# Side-chain swaps in a minibinder against pyruvate formate-lyase-activating enzyme

The target is bacterial pyruvate formate-lyase-activating enzyme: MTIGRIHSEESFGTLDGPGVRYVVFLQGCPNRCIYCHNPDTWDPNGGKTASVDELMSRIISCRNFIKNGGVTLSGGEPLMQKEFVREVLAACRKENLHTALDISGAVPLDSCREILDDADLILLDIKGVDSDSAGVLAGNPGCFANAMAILDYCEQNNKAVWIRHVLLKDLTCTEKNLQQLAGLLKPYNCIEKVELLAFHTMGFFKWEALKMTNPLAGADSVSAEEKARAEKIFAGAFQK

The starting minibinder, our first baseline: MLRLEDVLRNTFGVKVGTVFVFTYYDGTDVDMTVTEVLMDDDNGYKKLRIKDSDSDEEVYMSVFNYER

Computed backbone of the complex, before any changes:
Amino acid sequence: MTIGRIHSEESFGTLDGPGVRYVVFLQGCPNRCIYCHNPDTWDPNGGKTASVDELMSRIISCRNFIKNGGVTLSGGEPLMQKEFVREVLAACRKENLHTALDISGAVPLDSCREILDDADLILLDIKGVDSDSAGVLAGNPGCFANAMAILDYCEQNNKAVWIRHVLLKDLTCTEKNLQQLAGLLKPYNCIEKVELLAFHTMGFFKWEALKMTNPLAGADSVSAEEKARAEKIFAGAFQK
Amino acid sequence: MLRLEDVLRNTFGVKVGTVFVFTYYDGTDVDMTVTEVLMDDDNGYKKLRIKDSDSDEEVYMSVFNYER
């Protein structure tokens, strides 16, 4: 039985896939996103250990809440723990629980192809609109190309995808960025939903606790009004 | 009486004591009560502690205000 490292769990999740879901935030992430709300997930040696059986016991105890939604494996980058993730996905399938895998291209397609097959839904965070902007946003110059390769794979294999894109004032909220994003995503039929996620400052205290300089120190959250405007711009370009 | 979807559409009024109806997979309706607001960014995001009427166990719920 494989042991995983878990940052946190949310048994009534409403933000990470369809319906009410059990969300597992796995420890470890190679990305260094400037907007990261949980930089304490970066260290692969952090978090708390759990066996697949221990985690599944907690998930199953929440069946009344989550049966019509499912389970989401997220975190930092869940694909840093491929064996644990694959066993959890298999265990969820045995329990007839829908599964979502929340990823970003931090792990290349060639090392995760079979795990993508095992999940019912891929939540794919597209960081930027080219490799340069992904380098700025995620501190990982390769994650944009990897994410697009994953999306191509999902298209070829009829894997359902929800796209996630974080909105940052003066960076990703611009009309240019939103139009470019729409153009990148338009050819894909596997995309069931595109979520534009407003940046908020709730994670800043964690950067301070880790004694790290937050690159967005002093930056404003994206307001509901700014998010609504961004959504209209994106929808106009994406829907034709 | 609020439903879960009403809470998701307008999180700004959600506070300790807010009650919403959630339907279990077997069709049973339960009242979910907000027992604590753990985080609130004043921009539509909240992290809540909630419990159902039939249990002493509390669970965590993160919400963000969806546009109309």
């Amino acid at each position: 039985m494989t042991i995983g490292r878990i940052h946190s769990e949310e048994s009534f999740g409403t933000l990470d896939g369809p319906g009410v879901r059990y969300v597992v935030f796995l420890q470890g992430c190679p990305n260094r996103c400037i907007y990261c709300h949980n930089p304490d997930t970066w260290d692969p040696n952090g978090g708390k250990t759990a066996s697949v059986d221990e985690l599944m016991s907690r998930i199953i105890s929440c069946r009344n809440f989550i049966k019509n939604g499912g389970v989401t494996l997220s975190g930092g980058e869940p694909l840093m723990q491929k064996e644990f993730v694959r066993e959890v996905l298999a265990a969820c399938r045995k329990e007839n629980l829908h599964t979502a895998l929340d990823i970003s291209g931090a792990v290349p397609l060639d090392s995760c192809r079979e795990i993508l097959d095992d999940a019912d839904l891929i939540l794919l965070d597209i960081k930027g609109v080219d490799s340069d902007s992904a380098g700025v946003l995620a501190g990982n110059p390769g994650c944009f190309a990897n994410a697009m390769a994953i999306l191509d794979y999902c298209e070829q294999n009829n894997k359902a995808v929800w796209i996630r894109h974080v909105l940052l004032k003066d960076l990703t909220c611009t009309e240019k960025n939103l139009q470019q994003l729409a153009g990148l995503l338009k050819p894909y039929n596997c995309i069931e939903k595109v979520e534009l996620l407003a940046f908020h400052t709730m994670g800043f205290f964690k950067w301070e606790a880790l004694k790290m300089t937050n690159p967005l120190a002093g930056a404003d959250s994206v307001s509901a009004e700014e998010k609504a405007r961004a959504e209209k711009i994106f929808a106009g370009a994406f829907q034709k | 009486m609020l439903r879960l979807e009403d809470v998701l559409r307008n999180t700004f009024g959600v506070k300790v004591g807010t009650v919403f109806v959630f339907t279990y997979y077997d069709g049973t309706d339960v009242d979910m009560t907000v027992t604590e607001v753990l985080m609130d960014d004043d921009n539509g995001y909240k992290k809540l502690r909630i419990k159902d009427s039939d249990s002493d166990e509390e669970v965590y719920m993160s919400v963000f205000n969806y546009e109309r």

All structures and changes in binding here come from computation, not from measurement.

## Candidate 1

Problem: Suppose the binder takes Asp40→Leu and Tyr60→Gln. Would that upgrade binding?

Solution: No, it is a predicted downgrade, and the baseline stays. Originally, binder Tyr60 forms a backbone hydrogen bond with target Phe12, while binder Asp40 grazes target Met202. The candidate cannot be placed reliably, so contacts cannot explain the loss.

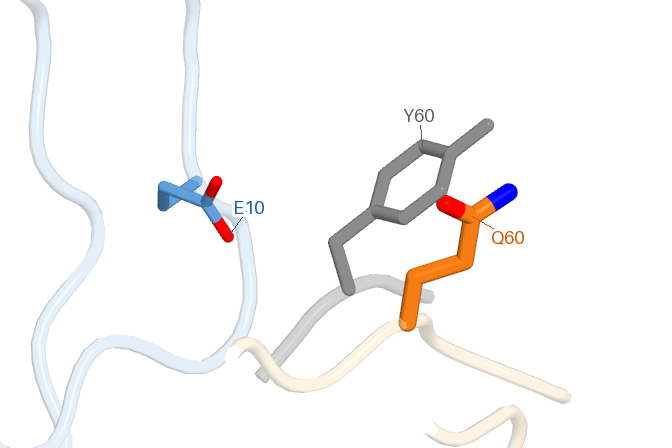
Tyr60→Gln beside target Glu10, with the old side chain gray, the new one orange and the target blue. In every panel, a dashed line is a polar contact in that particular model; the text goes by what most predictions agree on, which may be fewer bonds.

## Candidate 2

Problem: Is binding preserved with Tyr60→Ile and Val63→Ala?

Solution: Preserved and improved, by prediction; both swaps enter the baseline. Binder Ile60 rests against target Glu10, and its backbone bonds to target Ser11 as well as Phe12. Binder position 63 still only brushes the target. Isoleucine favors strands and may improve backbone pairing, though neither swap is tested alone.

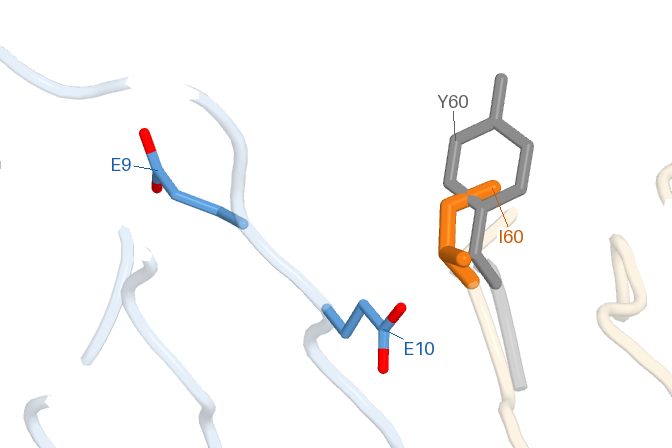
Tyr60→Ile with target Glu9 and Glu10.

## Candidate 3

Problem: Up, down or flat: binding after Val59→His?

Solution: Up, as computed, and the swap is kept. The binder's valine touches target Ser11, Phe12 and Phe65. Histidine gives up Phe12 but adds a hydrogen bond to Ser11, suggesting that a polar ring suits this partly polar spot.

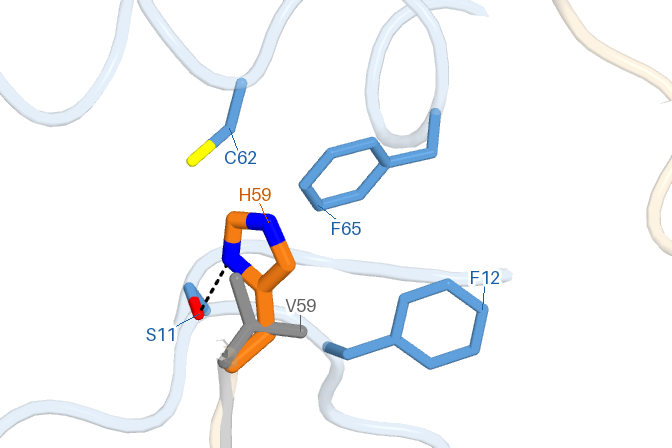
Val59→His among target Ser11, Phe12, Cys62 and Phe65.

## Candidate 4

Problem: What is the call on His59→Tyr with Glu67→Leu: keep, cut or indifferent?

Solution: Cut; predicted binding worsens sharply. Binder Tyr59 reaches target Cys62 but loses the hydrogen bond to target Ser11, a plausible cost. Binder loop position 67 makes no lasting contact either way, yet could contribute indirectly.

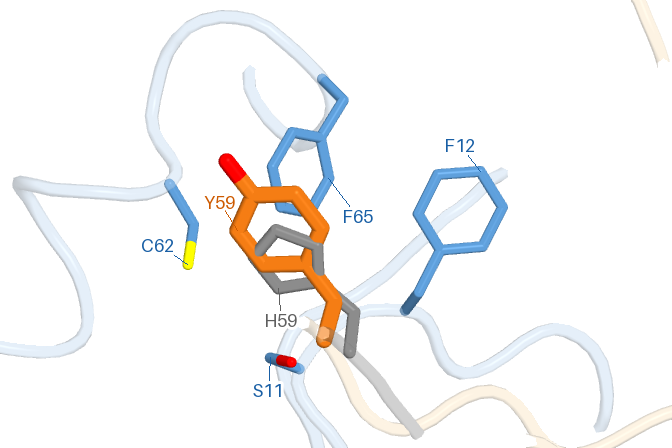
His59→Tyr among target Ser11, Phe12, Cys62 and Phe65.

## Candidate 5

Problem: Might the Tyr45→Phe variant bind more poorly?

Solution: No; similar binding is expected, and the baseline stands. Without its hydroxyl, the binder's ring keeps contact with target Leu15 and loses target His200, so that contact appears dispensable.

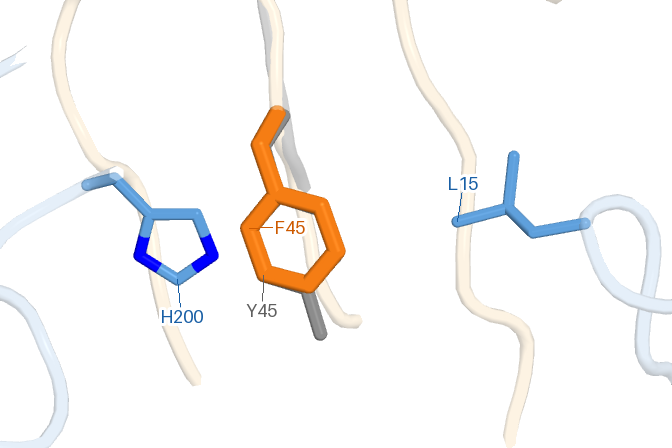
Tyr45→Phe with target Leu15 and His200.

## Candidate 6

Problem: Is Phe22→Tyr affinity-enhancing, affinity-reducing or neutral?

Solution: Neutral in the prediction, so the binder keeps Phe22. Either ring nestles against hydrophobic target residues Phe12, Val20 and Phe65. Tyrosine adds a hydrogen bond to the Phe65 backbone, which may only repay the cost of taking its hydroxyl out of water.

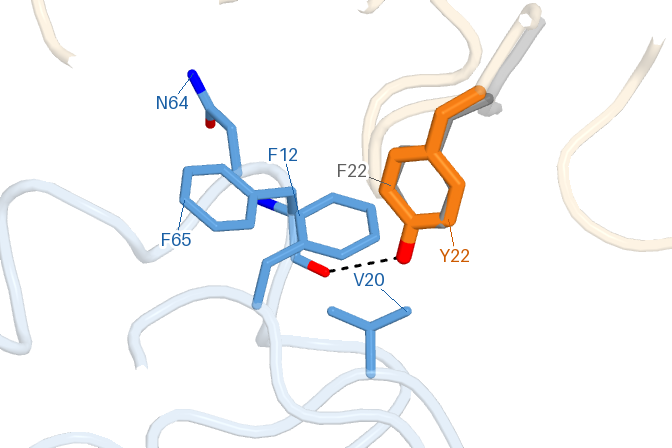
Phe22→Tyr among target Phe12, Val20, Asn64 and Phe65.

## Candidate 7

Problem: Suppose someone swaps in Leu8→His. Is that an upgrade?

Solution: No, it is a large predicted downgrade and is dropped. Leu8, on the binder's helix, leans against target Thr14. Histidine hydrogen-bonds to that threonine instead, while binder Ser62 loses its backbone pairing with it. The new bond seemingly cannot make up for disturbed packing and pairing.

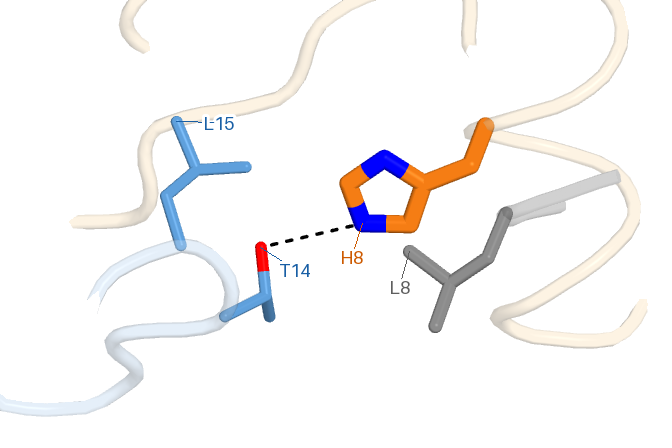
Leu8→His with target Thr14 and Leu15.

## Candidate 8

Problem: Does binding hold up with Phe20→Met and Lys47→Gln?

Solution: No, modelled binding is greatly reduced, and neither swap stays. In the baseline, binder Phe20 meets target Phe12, and binder Lys47 forms a salt bridge with target Glu10. Removing the ring or the charge could hurt, but the candidate's placement is too uncertain to tell.

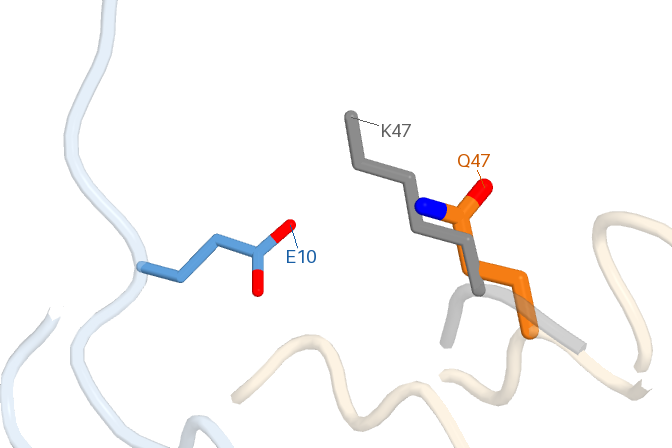
Lys47→Gln beside target Glu10.

## Candidate 9

Problem: Does binding go up, go down or stay flat after Asp52→Pro?

Solution: Up, in the model, giving a new baseline. The aspartate, on the binder's third strand, has no stable target contact. Proline lightly touches target Phe65, and binder Met32 gains contacts with target Phe12 and Phe65. Replacing a charge with a rigid nonpolar ring may help this hydrophobic patch settle.

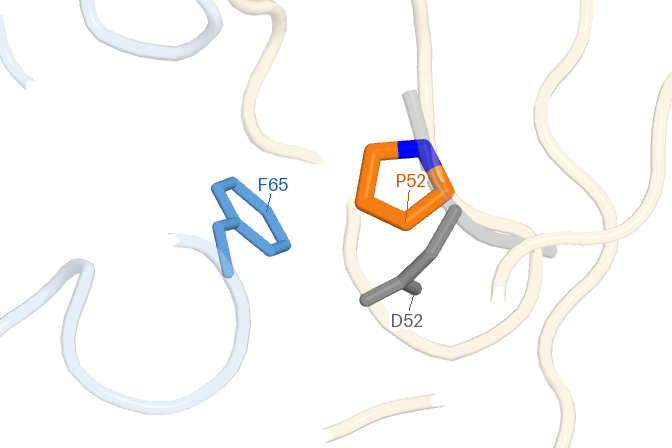
Asp52→Pro beside target Phe65.

## Candidate 10

Problem: Keep, cut or indifferent: Asn43→Ser with Met61→Trp?

Solution: Cut; computed binding is far worse. Binder loop position 43 loses its hydrogen bond to the target Val222 backbone. Binder Trp61 retains methionine's contacts with target Phe12 and Thr14 and bonds to the latter, but binder Ser62 loses its Thr14 bonds and the Lys47 salt bridge disappears. The bulky ring may crowd its neighbors, though either swap could be responsible.

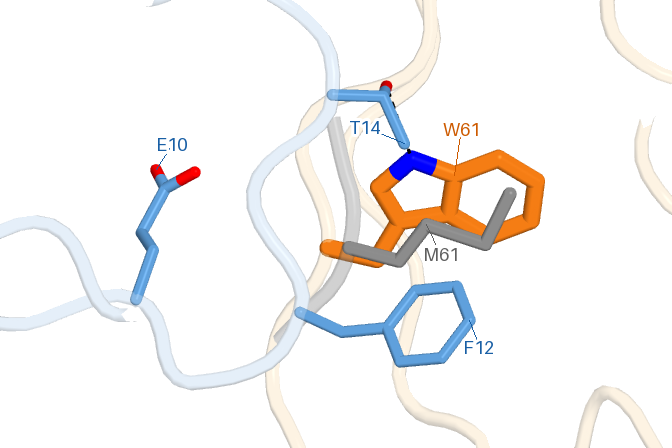
Met61→Trp among target Glu10, Phe12 and Thr14.

## Candidate 11

Problem: Might Asn43→Thr with Ser62→Tyr weaken binding?

Solution: Yes, much poorer binding is expected, so the baseline holds. Binder Thr43 hydrogen-bonds to target His200 instead of Val222. Binder Tyr62 lies against target Glu10 without serine's hydrogen bond to it, and the salt bridge from binder Lys47 is lost. Space around that glutamate may be tight.

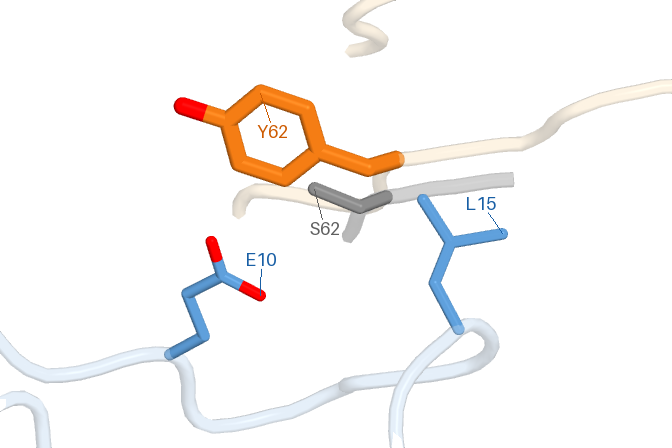
Ser62→Tyr with target Glu10 and Leu15.

## Candidate 12

Problem: How does Asn43→His with Ser62→His classify: affinity-enhancing, affinity-reducing or neutral?

Solution: Strongly affinity-reducing, by prediction; both are discarded. Binder His62 keeps a hydrogen bond to target Glu10, yet the salt bridge again breaks, hinting that size matters here. Binder His43 touches target Ser221 but forfeits the Val222 bond, so the blame cannot be assigned to one swap.

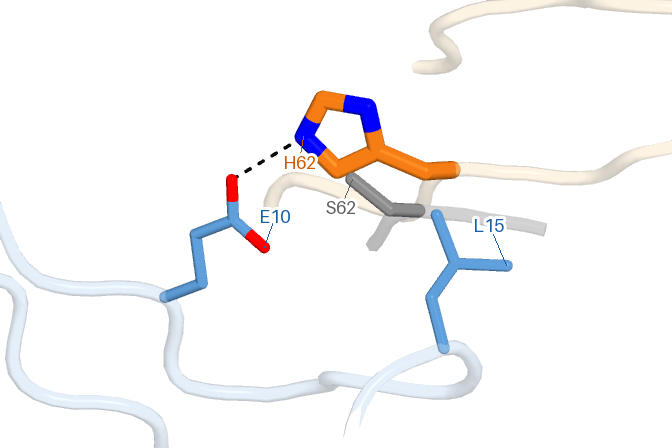
Ser62→His with target Glu10 and Leu15.

## Candidate 13

Problem: Suppose His59→Tyr arrives with Ile60→Val. Would that be an upgrade?

Solution: No, a steep computed downgrade, leaving the baseline unchanged. Binder Val60 preserves isoleucine's contacts, whereas binder Tyr59 loses target Ser11 altogether. Both candidates carrying Tyr59 fare badly, which points to the lost hydrogen bond without isolating it.

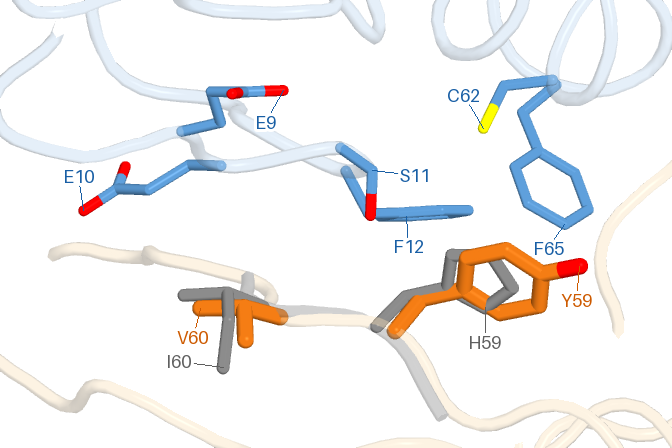
His59→Tyr and Ile60→Val with target Glu10, Ser11, Phe12, Cys62 and Phe65.

## Candidate 14

Problem: Is binding preserved with Phe22→Arg and Ala63→Trp?

Solution: No, predicted binding falls a long way, and neither is adopted. No dependable bound structure emerges, so explanations are tentative. Arginine would bring charge to target Phe12, Val20 and Phe65, while tryptophan adds bulk where alanine just skims target Thr14 and Leu15.

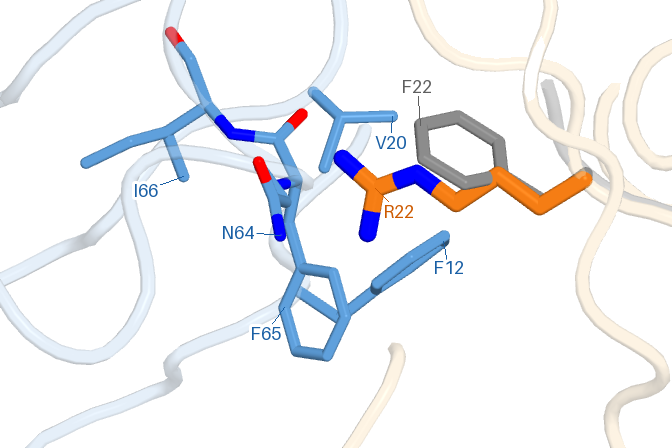
Phe22→Arg, overlaid on the baseline's pose, with target Phe12, Val20, Asn64, Phe65 and Ile66.

## Candidate 15

Problem: Up, down or flat: binding after Asp41→Ser and Phe64→Gln?

Solution: Up, as predicted, and both are kept. Binder Ser41 retains contact with target His200 and Met202, while binder Gln64 keeps target Leu15 and releases Lys227. Binder Asn43 gains a hydrogen bond to the target Phe199 backbone and contact with target Ser221. The benefit may lie in a better-seated loop, though neither swap can claim it alone.

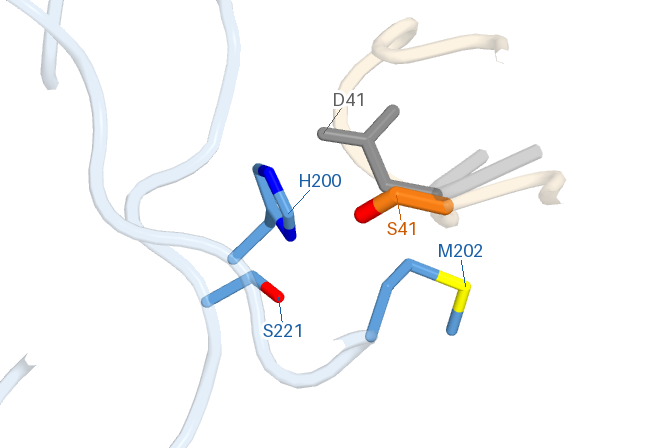
Asp41→Ser among target His200, Met202 and Ser221.

## The resulting design

Candidate 15 is the best overall, with predicted binding far better than the start and a confidently modelled interface. It carries Asp41→Ser, Asp52→Pro, Val59→His, Tyr60→Ile, Val63→Ala and Phe64→Gln.

Its sequence: MLRLEDVLRNTFGVKVGTVFVFTYYDGTDVDMTVTEVLMDSDNGYKKLRIKPSDSDEEHIMSAQNYER

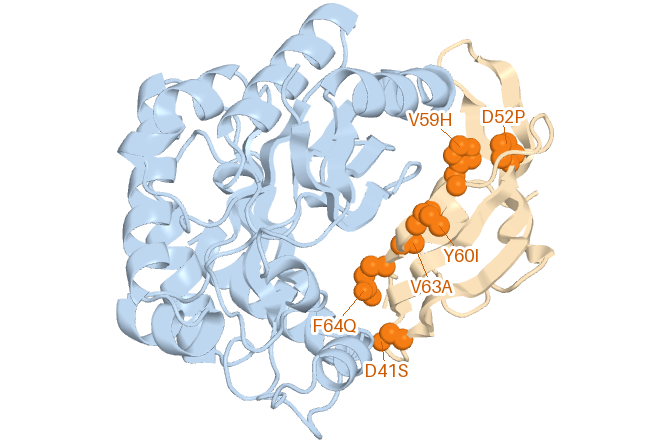
The final complex, with the target pale blue, the binder pale orange and side chains that differ from the start as orange spheres.

## What this target wants

The predictions favor a binder strand running along target residues Glu10 to Leu15. On that strand, they favor histidine at 59 to bond with target Ser11, strand-forming isoleucine at 60, flexible methionine at 61 and small, polar serine at 62. Binder Lys47 supplies a positive partner for target Glu10.

Around target Phe12, Val20 and Phe65, the favored side chains are nonpolar: binder Phe20, Met32, Pro52 and an aromatic ring at 22, where tyrosine also serves. Leucine suits binder position 8, and either tyrosine or phenylalanine suits 45. Binder Asn43 ties its loop to the target backbone, most fully alongside Ser41 and Gln64.

The predictions disfavor histidine at binder position 8. Less certainly, since these swaps come in pairs, they disfavor tyrosine at 59, large rings at 61 or 62, charge at 22, and replacing Asn43 or Lys47. An added hydrogen bond does not by itself ensure better predicted binding, especially when neighboring interactions are lost.